Mutations in a helical minibinder against a GST N-terminal domain-containing protein

Target, a GST N-terminal domain-containing protein from Betaproteobacteria: MYTLYGTTGSGAAVVAAALAVIGAQYRNVDASSWDEGPGRDELARINPLVQIPTLILPEGTVMSESGAILIELGLRHPESGLLPQEPAARARVIRGLVYLGANNYAATGINDYPERWCDAATEDDIARIRKGTQARAGWLWDVFADTFFHPTPAEPWLGGAQLNALDIMAAILSKWTGARKHLAQSRPDFLALMLKIEKTGVMAEIQARYWPPEGPPDLA

Starting binder, 63 residues: MKDFLTKEEMREIAKEVYREDYIQNKGWKNYEQSPEESKEIEEIVEKYMKEKEEYLKEEEEKR

Predicted starting complex, target first:
């Protein structure tokens, strides 16, 4: 039994999608670093960064970092197709997952919390950091697309013939930091794939759960 | 040979992206595409269609 720490509208959707692909049972604990509550208190005891997603494996091992979690779940469930079993294909997917975590997700963190990156930041400092970060994120997405997006009729997904961990992580992360508006301009066929993934199979269920279609989140 | 979106498919994708961006930043309440957004979307569509035409012309010249 897995335990997933996360909340709607968050990167926990990446792990939730992966758990659905492998058919694993899990307990969900509603937690985030930005909302107070018993789930956040519980999370802080096991992950000092208080970051989501955080996943407790069935034996009690604590994992964090979306890319690391996807790699481990794919290794534990090779039949799921979450990771390719063929070594060269697997290496390519692992490279893509780490690329997204180290570059694109990191840029989203800077965009969301620019004050952590500038001592005594003014509103003008924050605006400049966000502008530079969004430009950098756009470039990182362009390079990601150029590196990993080479579809054929037989292999239409980032994962090749089958939608896999790379597709999951890319599609969800592309929602942030102005990436989709940038890609509409710079790499529209890659953007089309991101939207197709979001609407396919378990990803559609995850989209509906994490980003309800009736409109903006109720902030009341 | 690269598969391309139709002009209408590209427009609908751009509209979807602009709506989602608004929802994330302002919350969706009576979202209406602004004249500025409409202009940006049409520029994206026209750029895509121009790139498609150039690609197809180059592929024909290779044959």
């Amino acid at each position: 039994m897995y335990t997933l720490y996360g909340t709607t509208g968050s990167g926990a959707a990446v792990v939730a999608a992966a758990l659905a692909v492998i058919g694993a049972q899990y307990r969900n604990v509603d937690a985030s670093s930005w909302d107070e509550g018993p789930g956040r208190d519980e999370l802080a005891r096991i992950n000092p960064l208080v970051q989501i997603p955080t996943l407790i494996l069935p034996e009690g091992t604590v994992m964090s970092e979306s890319g690391a979690i996807l790699i481990e779940l794919g290794l534990r469930h090779p039949e799921s197709g979450l990771l390719p079993q063929e070594p060269a294909a697997r290496a390519r997917v692992i490279r893509g997952l780490v690329y997204l975590g180290a570059n694109n997700y990191a840029a989203t963190g800077i965009n969301d919390y620019p004050e952590r990156w500038c001592d005594a930041a003014t509103e003008d400092d924050i605006a400049r950091i966000r502008k530079g970060t969004q430009a950098r994120a756009g470039w990182l997405w362009d390079v990601f697309a150029d590196t990993f997006f080479h579809p054929t009729p037989a292999e239409p997904w980032l994962g090749g013939a089958q939608l896999n961990a790379l597709d999951i992580m890319a599609a969800i992360l592309s929602k942030w930091t102005g990436a989709r508006k940038h890609l509409a301009q710079s790499r529209p066929d890659f953007l089309a794939l991101m939207l197709k993934i979001e609407k396919t199979g378990v990803m559609a269920e995850i989209q509906a759960r994490y980003w309800p279609p009736e409109g903006p989140p109720d902030l009341a | 040979m690269k598969d391309f979106l139709t002009k209408e498919e590209m427009r609908e994708i751009a509209k979807e992206v602009y709506r989602e961006d608004y929802i994330q930043n302002k919350g969706w309440k009576n979202y209406e595409q602004s004249p500025e957004e409409s202009k940006e979307i049409e520029e994206i569509v026209e750029k895509y269609m121009k790139e498609k035409e150039e690609y197809l012309k180059e592929e024909e010249e290779k044959r």

The site is a mostly helical surface near the target's C terminus. Ala184, Pro188, Leu191, Ala192 and Leu195 form a nonpolar patch, accompanied by charged Lys175, Arg180, Lys181, Asp189, Glu198 and Lys199 and a proline-rich loop around Pro213. The binder meets it with two helices, their connecting loop and an N-terminal loop. Structures and effects on binding alike are computed, and are best read as plausible estimates that no experiment has checked. Each step mutates the template, meaning the best design so far, and is compared with it.

Step 1 is E16Q+Y18K+D21Y+K47N. In the binder's first helix, Glu16 pairs with target Lys199 near Leu195 and Glu198, Tyr18 lies against Lys181, and Asp21 forms a salt bridge with that lysine. In the second helix, Lys47 hydrogen bonds to the backbone of target Gln185. The variant ranks far lower, and the model cannot place it reliably. Removing two salt bridges is a plausible cause, although no single mutation can be blamed.

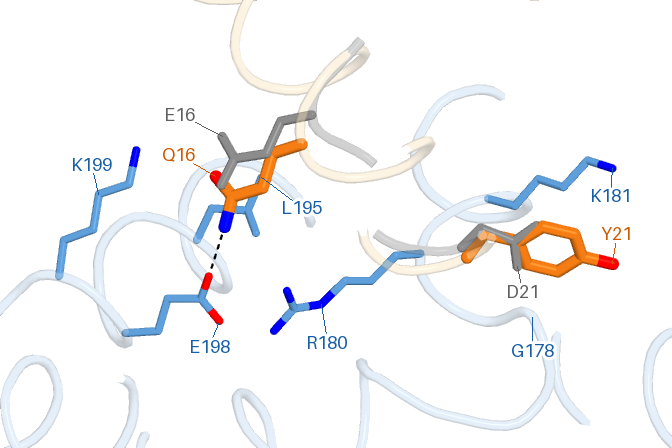
E16Q and D21Y, with old side chains in gray, new ones in orange, and target residues including Lys181, Glu198 and Lys199 in blue. In every panel, a dashed line is a polar contact in that particular model; the discussion ignores those that don't recur across predictions.

Step 2, L5M+I13M, changes two nonpolar binder residues: Leu5 in the N-terminal loop touches target Ala192, and Ile13 in the first helix covers Leu191, Ala192 and Leu195. The pair ranks higher and becomes the template. Met5 keeps the Ala192 contact, while Met13 adds Pro188 to the isoleucine's partners. A longer, flexible side chain may cover the patch more fully, but the two mutations are not tested separately.

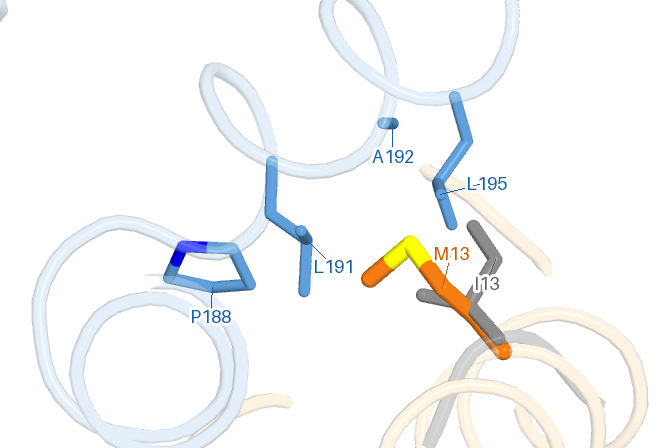
I13M with target Pro188, Leu191, Ala192 and Leu195.

Step 3 is K2R, at a binder loop lysine that forms a salt bridge with target Asp189. The ranking is essentially unchanged, and the template stays. Arg2 makes the same bridge, and binder Met5 now also touches Pro188. Either positive side chain appears to serve.

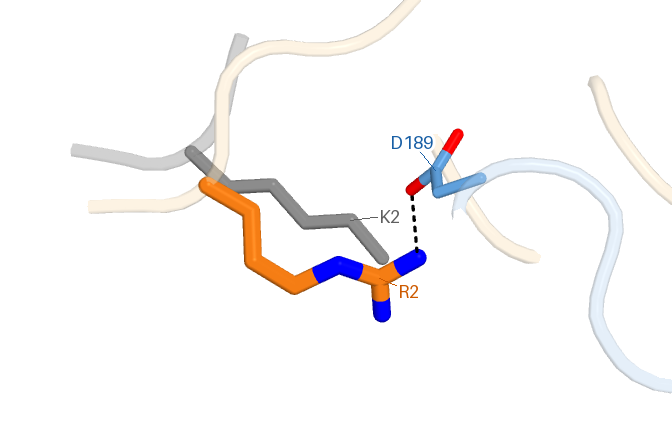
K2R with target Asp189.

Step 4, K2Y+D21G, replaces the binder's charged partners of target Asp189 and Lys181. By the score, the result is far inferior. Tyr2 rests against Asp189 and hydrogen bonds to it, and Met5 again reaches Pro188, but Gly21 has no lasting target contact. Both salt bridges are gone, and glycine tends to destabilize helices; either could contribute.

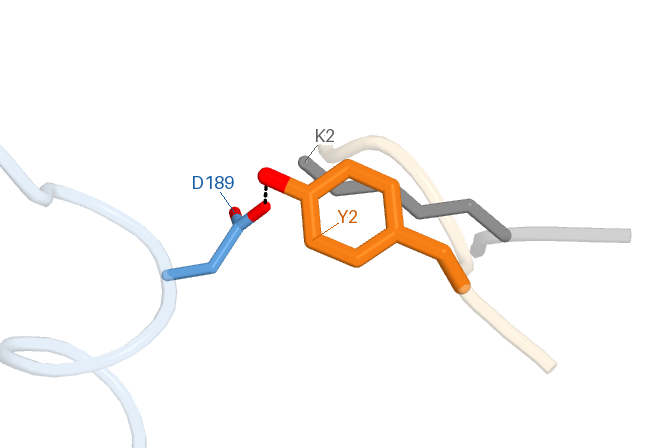
K2Y beside target Asp189.

Step 5 is M13L+W28P+K29G+E60A. Binder Met13 covers the nonpolar patch, Trp28 in the connecting loop lies against target Gly215 and Pro216, and Lys29 and second-helix Glu60 have no consistent target partner. The variant ranks about level with the template and is not kept. Leu13 loses Pro188 but retains the other contacts, Pro28 touches Pro213, and Gly29 and Ala60 stay out of the interface. These changes seem tolerated, though opposing effects could cancel.

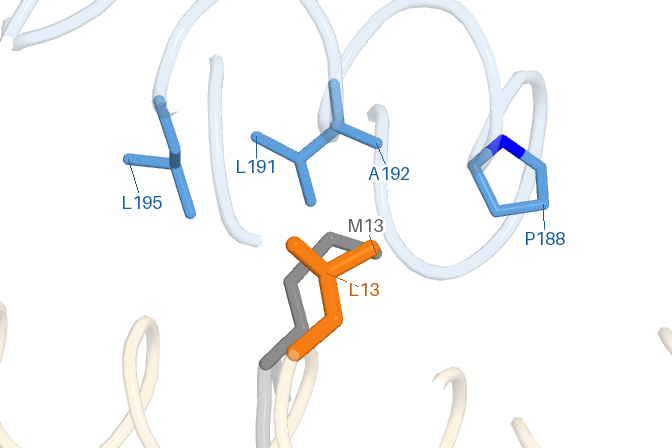
M13L with target Pro188, Leu191, Ala192 and Leu195.

Step 6, M10N+E16N+E20D+D21T, runs along the binder's first helix. Met10 touches target Pro188, while Glu16, Glu20 and Asp21 pair with Lys199, Arg180 and Lys181, respectively. This design ranks much lower, with no dependable arrangement of the complex. Making a nonpolar contact polar, removing two acids and shortening a third probably disturbs too much of the binding face.

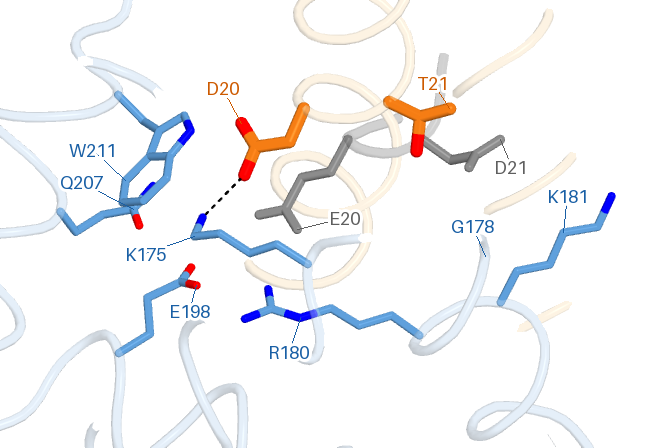
E20D and D21T with target residues including Lys175, Arg180, Lys181 and Glu198.

Step 7 is E37D, shortening an acid in the binder's second helix that has no persistent contact with the target. It is superior by the score, so Asp37 joins Met5 and Met13 in the template. The aspartate has no persistent target partner either, and the contacts do not explain the gain.

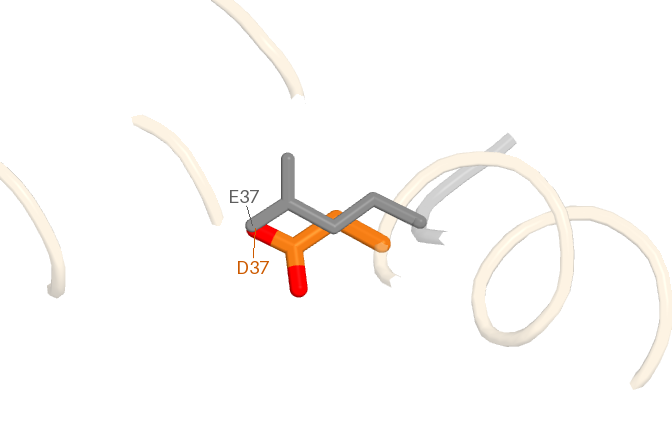
E37D, with no target residue close enough to be drawn.

Step 8 is K29R+K47E. Binder Lys29 has no regular target contact, whereas Lys47 donates a hydrogen bond to the backbone of target Gln185. The variant ranks lower. Arg29 only grazes target Glu214, and Glu47 drops out of the interface. Glutamate cannot replace lysine as a donor to a backbone carbonyl, which may account for the decline, though Arg29 could share in it.

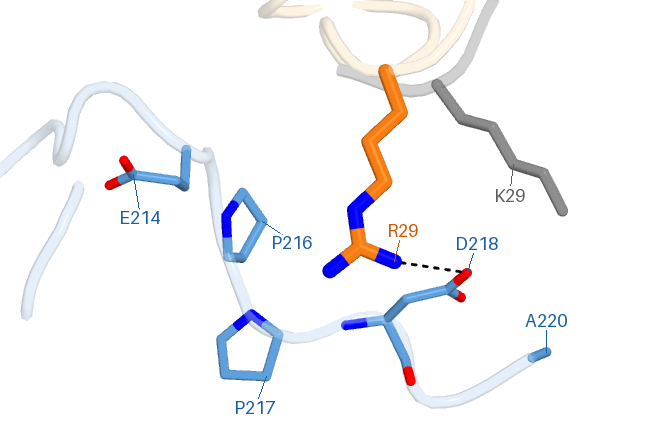
K29R with target residues including Glu214, Pro216 and Asp218.

Step 9 is W28E+I44R. In the current template, binder Trp28 lies along target Pro212 to Gly215, and Ile44 in the second helix sits against Ala184 and Gln185. The design falls far below the template. Neither new residue holds a target contact, and the binder shifts, losing the Lys2 salt bridge and the Lys47 hydrogen bond. Binder Tyr48 moves from Pro188 to Ala184, and Glu16 gains Leu195. Replacing nonpolar contacts with charges likely unseats the binder.

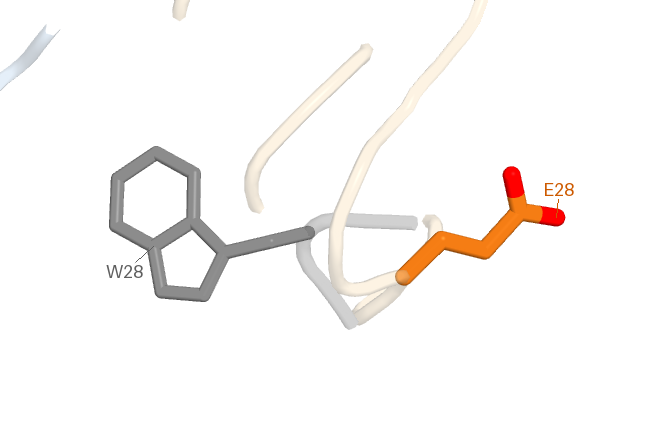
W28E with the old binder laid onto the new pose, and no target residue close enough to be drawn.

Step 10, Y18R+Y48I, replaces the binder tyrosines that rest on target Lys181 and Pro188. It is markedly inferior by the score, and its placement is uncertain. Arg18 would bring positive charge near Lys181, and Ile48 lacks the ring's reach and hydroxyl group. Either or both may be responsible.

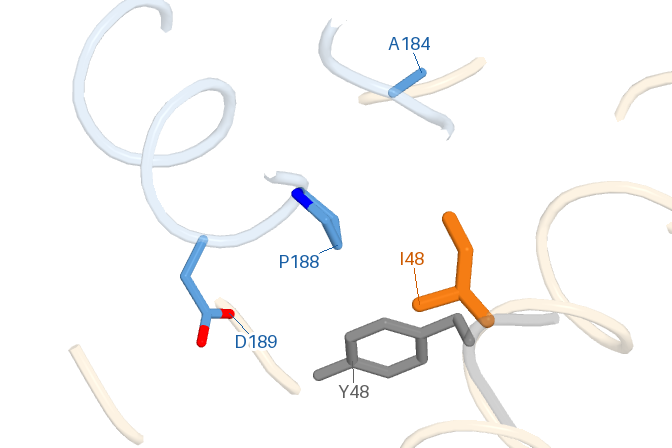
Y48I with target Ala184, Pro188 and Asp189.

Step 11 is E16D+V17E. Binder Glu16 pairs with target Lys199 close to Glu198, and Val17 nestles among Arg180, Lys181 and Leu191. The variant ranks far lower and yields no trustworthy complex. Despite the basic neighbors, position 17 probably needs a small nonpolar group to fit against leucine and the hydrocarbon parts of those side chains. The shorter Asp16 may also struggle to reach Lys199.

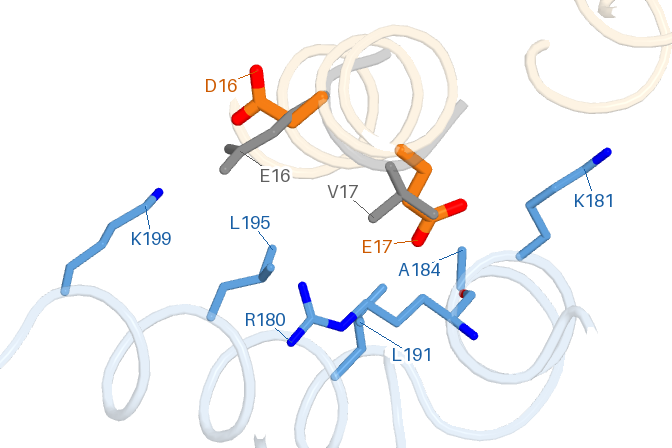
V17E and E16D laid onto the earlier design's pose, with target residues including Arg180, Lys181, Leu191 and Lys199.

Step 12 is M10L+M13D+Q24L+I44L. Binder Met10 and Met13 cover the patch around target Pro188, Gln24 brushes Lys175 and Trp176, and Ile44 contacts Ala184 and Gln185. A large drop in rank follows, and the model finds no convincing placement. Asp13 is the likeliest cause, since it would put a charge against nonpolar residues, but its effect is not isolated.

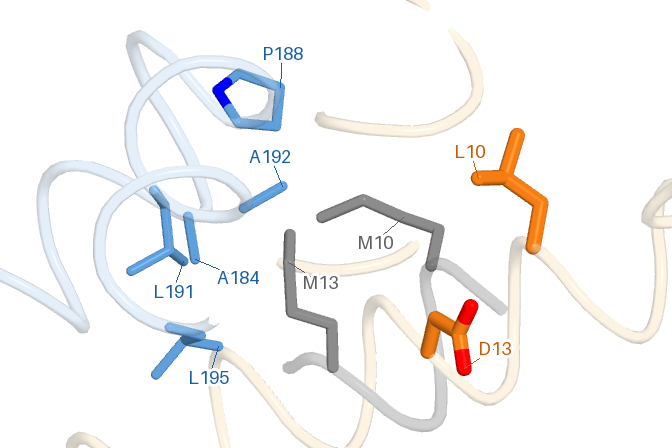
M13D and M10L laid onto the earlier design's pose, with target Ala184, Pro188, Leu191, Ala192 and Leu195.

Step 13 is I44R alone, at the binder's contact with target Ala184 and Gln185. It ranks far below the template. Arg44 finds no stable partner. Although binder Tyr48 gains contacts with Ala184 and Gln185, the Lys2 salt bridge, the Lys47 hydrogen bond and the contact of Trp28 with Pro213 disappear. This mutation therefore suffices for a large loss without the W28E of step 9, presumably because a long, charged side chain fits poorly in the isoleucine's place.

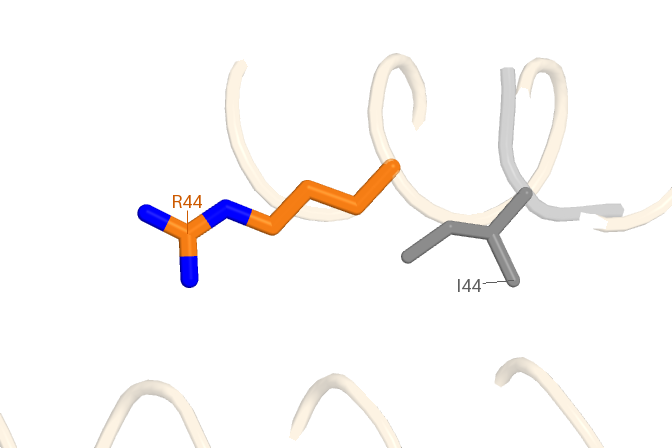
I44R with the old binder laid onto the new pose, and no target residue near enough to show.

Step 14, M13Y+Q24R, alters the binder methionine on the nonpolar patch and the glutamine that lightly meets target Lys175 and Trp176. The score puts it far lower, and its contacts cannot be assigned reliably. Tyrosine may be too bulky and rigid for a position that accommodates methionine, isoleucine and leucine, and Arg24 may be repelled by Lys175.

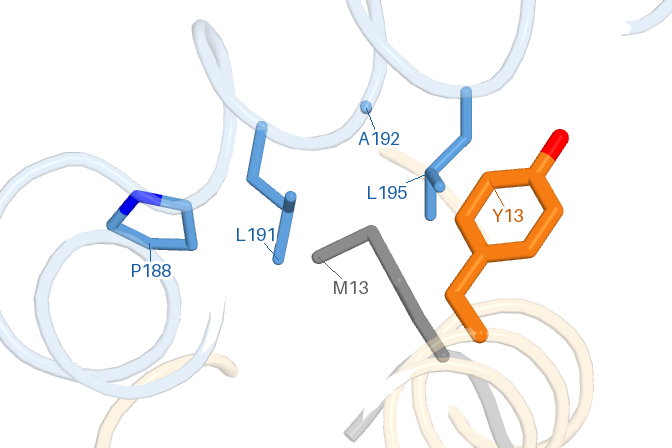
M13Y with target Pro188, Leu191, Ala192 and Leu195.

Step 15 is K2R+D3E+W28P+E53R. Binder Lys2 pairs with target Asp189 and Trp28 lies along Pro212 to Gly215, while loop Asp3 and second-helix Glu53 lack consistent target contacts. The variant ranks higher, and all four mutations are kept. Arg2 preserves the salt bridge, Glu3 skims Asp189, Pro28 just reaches Pro213, and Arg53 remains outside the interface. These contacts do not explain the improvement. Proline might stiffen the loop, but both W28P and K2R appeared earlier in variants that made no difference.

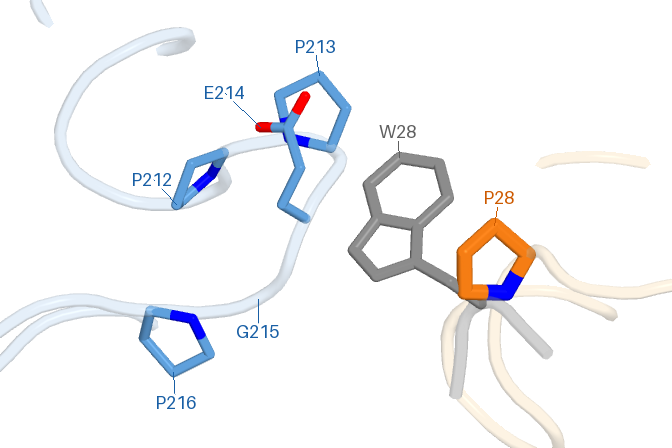
W28P with target residues Pro212 to Pro216.

The best design carries K2R+D3E+L5M+I13M+W28P+E37D+E53R. It ranks far higher than the start, and its interface is predicted with confidence.

Final binder: MREFMTKEEMREMAKEVYREDYIQNKGPKNYEQSPEDSKEIEEIVEKYMKEKREYLKEEEEKR

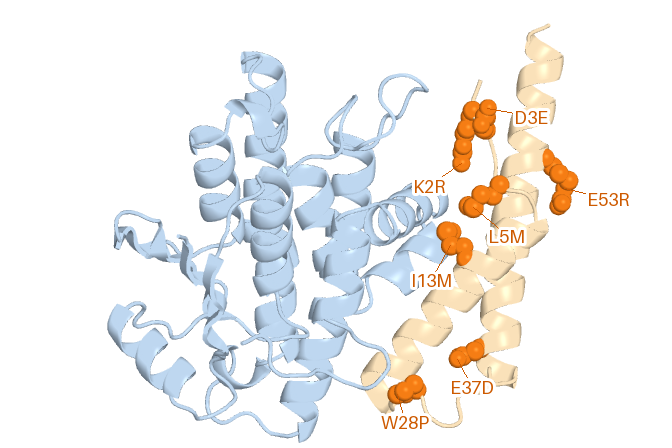
The final complex, with the target in pale blue, the binder in pale orange, and side chains that differ from the start as orange spheres.

The predictions favor a binder that covers the target's nonpolar patch with aliphatic side chains: methionine at 13 across Pro188, Leu191, Ala192 and Leu195, supported by Met5, Met10, Val17 and Ile44. Around these, they favor acids at binder positions 16, 20 and 21 facing target Lys199, Arg180 and Lys181, and lysine or arginine at 2 facing Asp189. Binder Tyr18 and Tyr48 add aromatic contacts, and Gln24 and Lys47 hydrogen bond to the target backbone, whereas tryptophan at 28 appears dispensable.

The clearest change to avoid is arginine at 44. Evidence from combined mutations also argues against acids at 13, 17 or 47, a bulky ring at 13, replacing both interface tyrosines, and removing the salt bridges around the patch.